The target is RbsB from Klebsiella pneumoniae, the periplasmic ribose-binding protein of an ABC transport system. The site is a lysine-rich surface where a helix runs through a loop into a strand, with another helix and loop alongside. The binder is a nanobody, numbered sequentially along its chain, as is the target. All structures and changes in binding here come from computation, not measurement.

Target sequence, possibly a single domain: MVFVGSDERESGTLQMEALAKLANYKGNVAIMIGNLTDAGALQRTKDVEQVVAKYPAMKVVQKQPANYSRSEGMDLMQNWTGNGEAIDIVAANNDEMAIGAAMALEKSQKKLLIGGSTPPRTG

Starting nanobody: QVQLQESGGGLVQAGGSLRLSCAASGRTFSIDTMGWFRQAPGKEREFVAAVSWSDGSTYNADSVKGRFTISRDNAKNTVSLQMNSLKPEDTAVYYCAARLKDEYAISGAAYWGQGTQVTVSS

This is the structural model for those sequences.
Amino acid sequence: MVFVGSDERESGTLQMEALAKLANYKGNVAIMIGNLTDAGALQRTKDVEQVVAKYPAMKVVQKQPANYSRSEGMDLMQNWTGNGEAIDIVAANNDEMAIGAAMALEKSQKKLLIGGSTPPRTG
Amino acid sequence: QVQLQESGGGLVQAGGSLRLSCAASGRTFSIDTMGWFRQAPGKEREFVAAVSWSDGSTYNADSVKGRFTISRDNAKNTVSLQMNSLKPEDTAVYYCAARLKDEYAISGAAYWGQGTQVTVSS
């Protein structure tokens, strides 16, 4: 399983570097964790945090599980927006949670960058 | 809190060099990362380079890679930007920025200096 861990770290790093570049290396990042007991999700989350830490105008402001679930990603995103969280970027550990976040913003006029395991999308 | 002061800006011919410096004061133990952004007239402020305060790792924007070198002096709480092979498109106000460690960060805001003008003539 060492091979899987290394691949997942590279994926989280590449994901967050792409998001950071699109955000002009500025903004508040929220992380949707796949599962707290999944080593791959924890490694991707650490990779995202490590990339954000490089850039003085970026910060992780939220980090919560959504369990690889589209519906939980949607609920989590609704909670964040309902609480008035200042989020500019959502980095999700997989596409399902990213899709859920995008669905939560369907009627919102706020523009966020949302990324899963595929290229970033504007939410 | 943290205050940042830039110095070293000026007028230089294309192909020339300048060295910018940024001194941090105040609660400097709270600093995690420092770096440089720049803003040309009519453009958004853009990232230039950063250095980690803990391990000294450096990161450069693609547009300046190979030409600019960021360095730090933890004893003086100073970050420097050596700018070589300057081009007219490097003309901008250069801002120092600092990020606090997570345990001291509030609302994710960076601390900014006042800026120093760099002008590269052809």

Each round makes substitutions in the incumbent, the best design so far.

Round one puts valine in place of Thr33 in CDR1 and arginine in place of Tyr59 in CDR2. The threonine hydrogen-bonds to the target's Ala53 backbone and rests on Pro56; the tyrosine leans on Lys54. The variant is predicted to associate more readily and becomes the incumbent. Val33 gives up the hydrogen bond and touches Lys54 and Pro56. Arg59 reaches Tyr55 and bonds to the Lys54 backbone, which may offset their like charges.

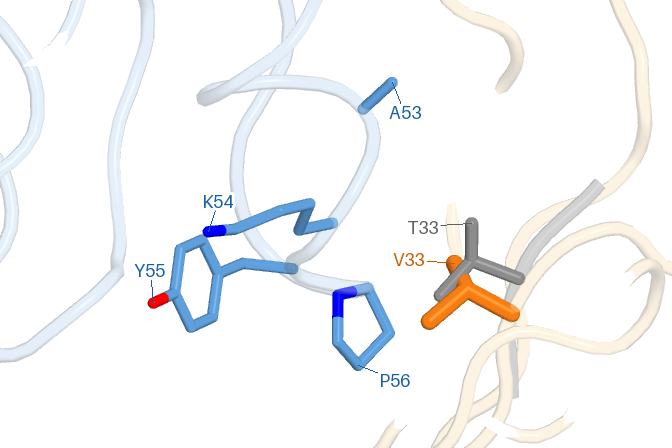
Valine in place of Thr33 beside target Ala53 to Pro56, with the old side chain gray, the new one orange and target residues blue. These views use one predicted model apiece and draw its polar contacts as dashes; the text follows the consensus of the predictions, so the two can differ.

Round two tries tyrosine in place of Val33, asparagine in place of Arg59 and lysine in place of Arg99. The first two positions hold the contacts just described, while Arg99, in CDR3, hydrogen-bonds to the target backbone at Val52, Ala53, Tyr55 and Met58. These substitutions strongly disfavor predicted binding. No reliable pose emerges, perhaps because lysine cannot reproduce arginine's fan of hydrogen bonds.

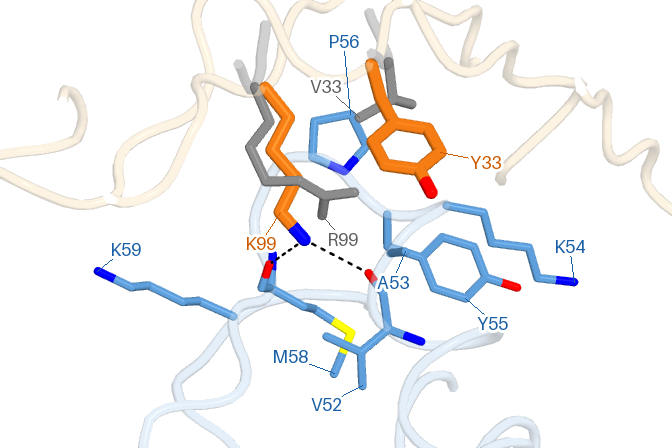
Lysine in place of Arg99 and tyrosine in place of Val33, near target Val52 to Pro56 and Met58.

Round three brings glutamate in place of Gly35 and serines in place of Ala97 and Ala98. Ala97 sits against the target's Pro56, which the other two only graze. Binding probably deteriorates sharply. The model cannot place this variant with confidence; polar groups may be costly beside a nonpolar proline ring.

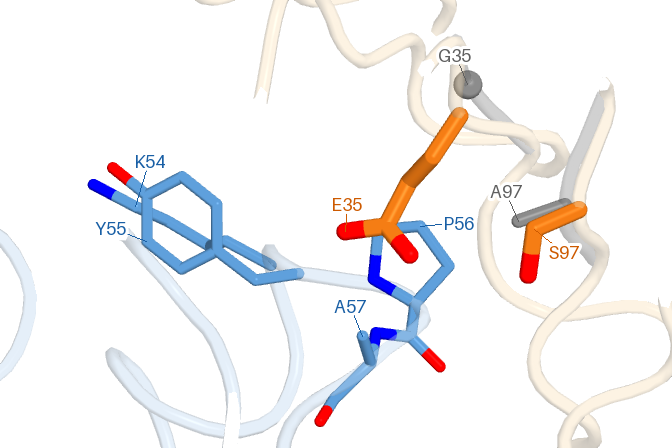
Glutamate in place of Gly35 and serine in place of Ala97, overlaid on the earlier pose near target Lys54 to Ala57.

Round four uses phenylalanine in place of Gly35 and leucine in place of Ala98, both on the fringe of the target's Pro56. Predicted association is far weaker than the incumbent's. Again the pose is uncertain. With both polar and greasy replacements faring badly, lack of room is a plausible cause.

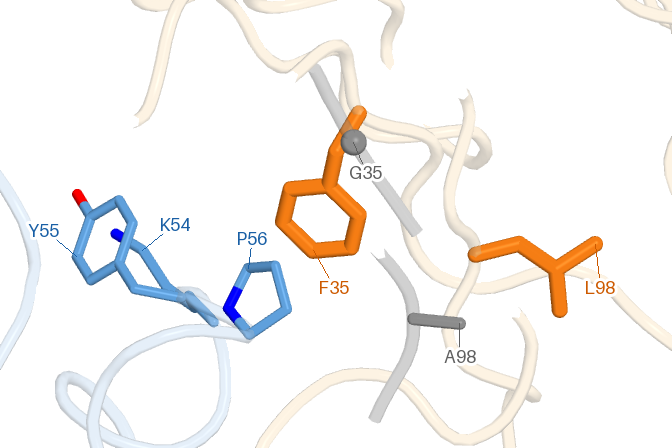
Phenylalanine in place of Gly35 and leucine in place of Ala98, near target Lys54 to Pro56.

Round five has threonine in place of Ala50, which brushes the target's Lys54 and Pro56, and lysine in place of Arg59, which bonds to the Lys54 backbone. The pair heavily disfavors modelled binding. There is no dependable structure to explain why, but keeping the charge at position 59 is not enough here.

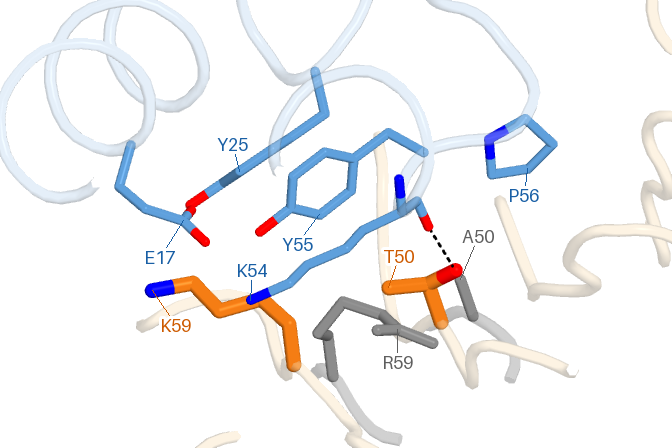
Lysine in place of Arg59 and threonine in place of Ala50, near target Tyr25 and Lys54 to Pro56.

Round six tests only isoleucine in place of Ala97, which contacts the target's Pro56. Binding probably improves, and Ile97 is carried forward. It covers both Pro56 and Ala57, and the binder's Ala50 settles against Pro56, although its Phe37 loses Lys26 and its Trp112 loses Ala57. The larger hydrocarbon likely fills space that alanine leaves empty.

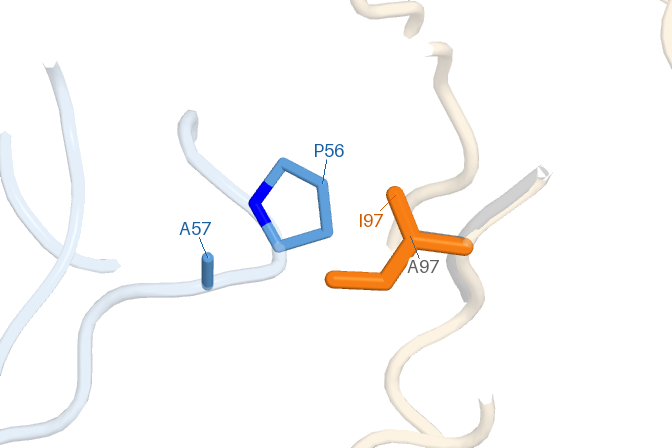
Isoleucine in place of Ala97, with target Pro56 and Ala57.

Round seven puts threonine in place of Val33, alanine in place of Ile97 and glycine in place of Ser107. Val33 and Ile97 both touch the target's Pro56, and Ser107 has a backbone hydrogen bond with Lys59. The variant is expected to associate much less readily. Thr33 regains its bond to Ala53 and Gly107 pairs backbones with Val60, but position 97 no longer reaches Ala57. Undoing the isoleucine likely accounts for part of the drop.

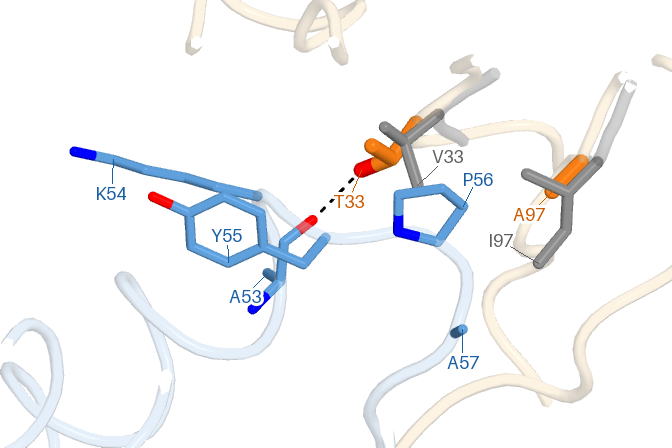
Threonine in place of Val33 and alanine in place of Ile97, beside target Ala53 to Ala57.

Round eight introduces isoleucine in place of Val33, threonine in place of Ala50 and glutamate in place of Ser107. The first two rest on the target's Pro56, and the serine bonds with Lys59. Together they greatly disfavor predicted binding. Ile33 adds contact with Lys54, Thr50 shifts from Pro56 to Tyr55, and Glu107 hardly meets Lys59. An opposite charge nearby does not guarantee a salt bridge.

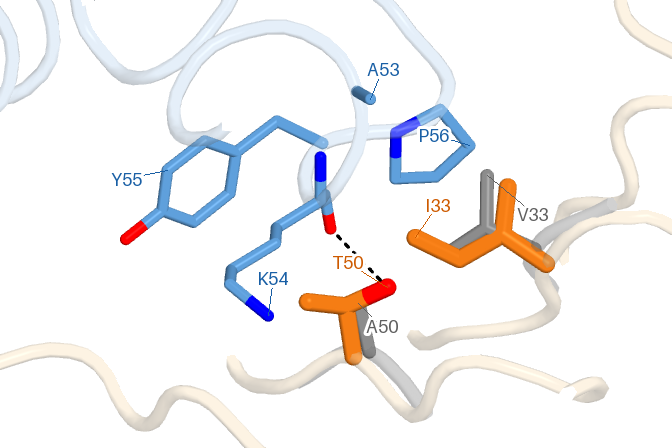
Isoleucine in place of Val33 and threonine in place of Ala50, beside target Ala53 to Pro56.

Round nine takes threonine in place of Val33, tyrosine in place of Arg59 and tyrosine in place of Glu103. Val33 touches the target's Pro56, Arg59 engages Lys54 and Tyr55, and Glu103 has no lasting partner. Binding probably stays about the same, so the incumbent remains. Thr33 bonds to Ala53, Tyr59 leans on Lys54, and Tyr103 finds no steady contact. With Ile97 present, the original pair at 33 and 59 seems a workable alternative.

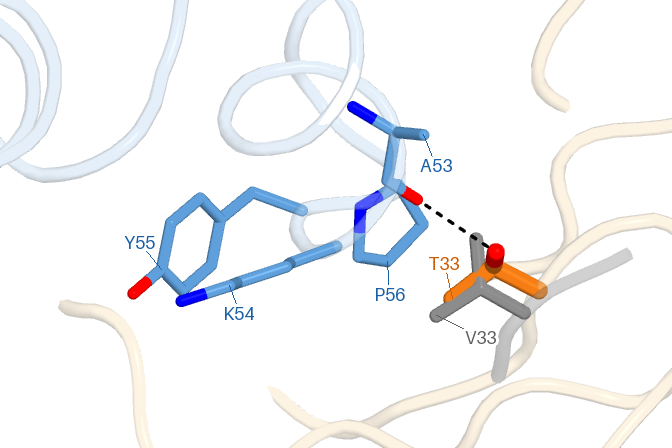
Threonine in place of Val33, beside target Ala53 to Pro56.

Round ten tries tryptophan in place of Ile97, which covers the target's Pro56 and Ala57, and glutamate in place of Ser107, which bonds with Lys59. Modelled association falls far below the incumbent's. No trustworthy pose is found. Tryptophan may overfill the space, though Glu107 also appears in round eight's setback.

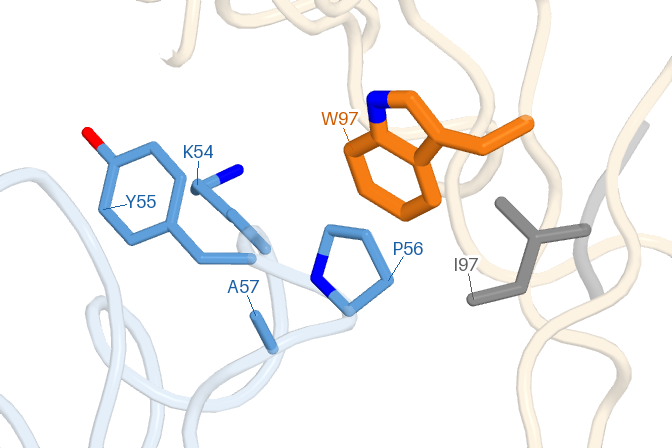
Tryptophan in place of Ile97, near target Lys54 to Ala57.

Round eleven alters CDR3 with tryptophan in place of Tyr104, methionine in place of Ser107 and aspartate in place of Ala109. Only the serine has a steady target contact, its backbone bond with Lys59. The combination favors predicted binding, and all three are kept. Met107 lies across the target's Val52, Ala53, Lys59 and Val60, Asp109 forms a salt bridge with Lys59, and the binder's Ile106 now meets Val60. Trp104 stays clear of the target. The added nonpolar cover and charge pairing plausibly share the credit.

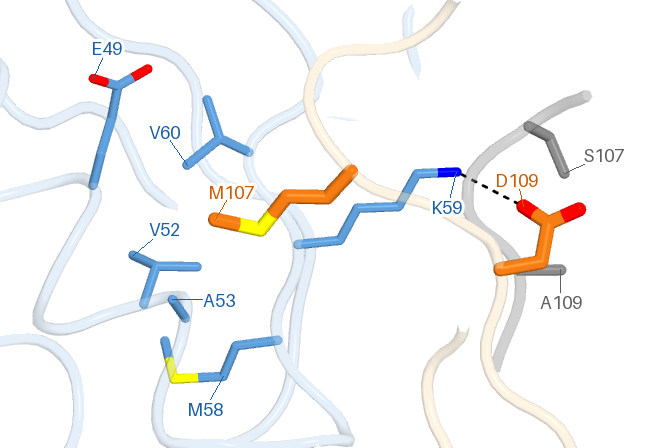
Methionine in place of Ser107 and aspartate in place of Ala109 near target Val52, Ala53, Lys59 and Val60, with the old binder overlaid on the new pose.

Round twelve has glutamine in place of Gly35, asparagine in place of Ser52 and lysine in place of Arg99. Gly35 skims the target's Pro56, Ser52 skims Lys54, and Arg99 grips the backbone between Val52 and Met58. Binding probably worsens greatly. The pose is unresolved, as in every earlier attempt to replace Gly35 or Arg99.

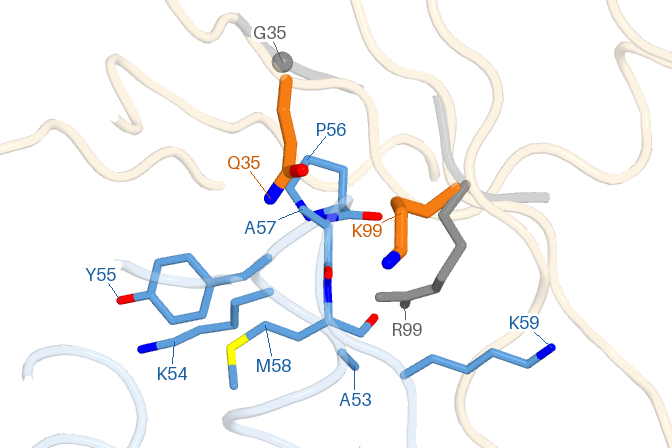
Lysine in place of Arg99 and glutamine in place of Gly35, overlaid on the earlier pose near target Ala53 to Lys59.

Round thirteen brings lysine in place of Ser52, tyrosine in place of Arg99 and serine in place of Ala110. Alongside the arginine's backbone bonds, Ser52 and Ala110 lightly touch the target's Lys54 and Pro56, respectively. The variant is predicted to associate far less readily. It cannot be placed reliably. Tyrosine's lone hydroxyl seems a poor stand-in for arginine, and the new lysine could repel Lys54.

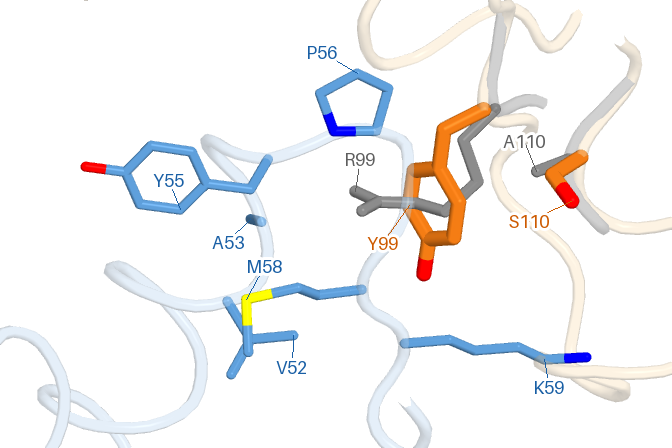
Tyrosine in place of Arg99 and serine in place of Ala110, overlaid on the earlier pose near target Val52, Ala53, Pro56 and Met58.

Round fourteen puts proline in place of Ala50 and glutamines in place of Arg99 and Gly108. Ala50 rests on the target's Pro56, Arg99 holds the surrounding backbone, and Gly108 grazes Lys59. These substitutions sharply disfavor computed binding. No convincing complex forms. Glutamine may be too short for arginine's job, and proline could distort the binder's strand.

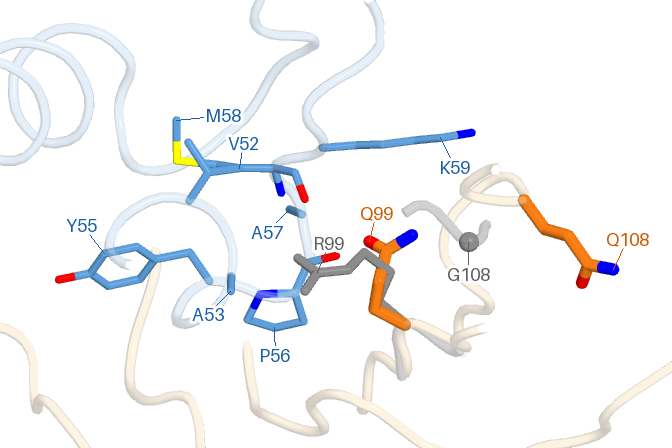
Glutamines in place of Arg99 and Gly108, overlaid on the earlier pose near target Val52, Ala53 and Tyr55 to Lys59.

Round fifteen uses methionine in place of Arg59, which bonds to the target's Lys54 backbone, and valine in place of Met107, which spans Val52, Ala53, Lys59 and Val60. Binding probably deteriorates. Met59 still touches Lys54 and Tyr55 but makes no hydrogen bond, Val107 scarcely reaches Lys59, and the binder's Ile106 loses Val60 and Gln62. Valine appears too short for this patch.

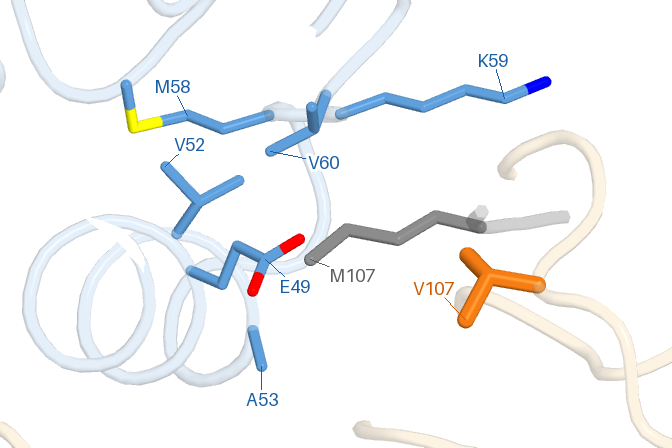
Valine in place of Met107, near target Val52, Ala53, Lys59 and Val60.

The best design is therefore round eleven's, carrying Val33, Arg59, Ile97, Trp104, Met107 and Asp109. It is predicted to bind far better than the starting nanobody, with a confidently modelled interface.

Its sequence: QVQLQESGGGLVQAGGSLRLSCAASGRTFSIDVMGWFRQAPGKEREFVAAVSWSDGSTRNADSVKGRFTISRDNAKNTVSLQMNSLKPEDTAVYYCIARLKDEWAIMGDAYWGQGTQVTVSS

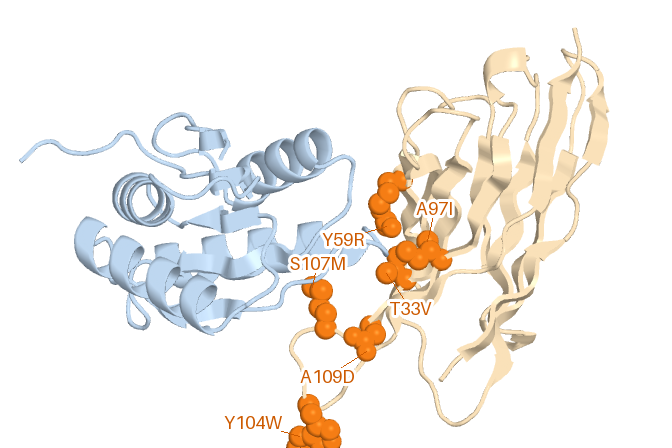
The whole final complex, with the target pale blue, the binder pale orange and side chains that differ from the start as orange spheres.

The predictions favor a snug nonpolar cradle for the target's Pro56 and Ala57, with isoleucine at binder position 97, the only gain traced to a single substitution, and alanine at 50. They favor arginine at 99 to bond with the backbone where the target's helix ends; every variant without it fares badly, though each has other changes too. They also favor a long nonpolar side chain at 107, reaching the target's Val52 and Val60, with aspartate at 109 facing its Lys59.

Around this core, the binder's Phe37, Arg45, Phe47 and Asp62 supply untested framework contacts, including Asp62's salt bridge to the target's Lys21. Positions 33 and 59 allow some choice: valine with arginine, or threonine with tyrosine. On the evidence of combined substitutions, the predictions argue against enlarging Gly35, Ala50 or Ala98, against tryptophan or serine at 97, and against glutamate or a short side chain at 107.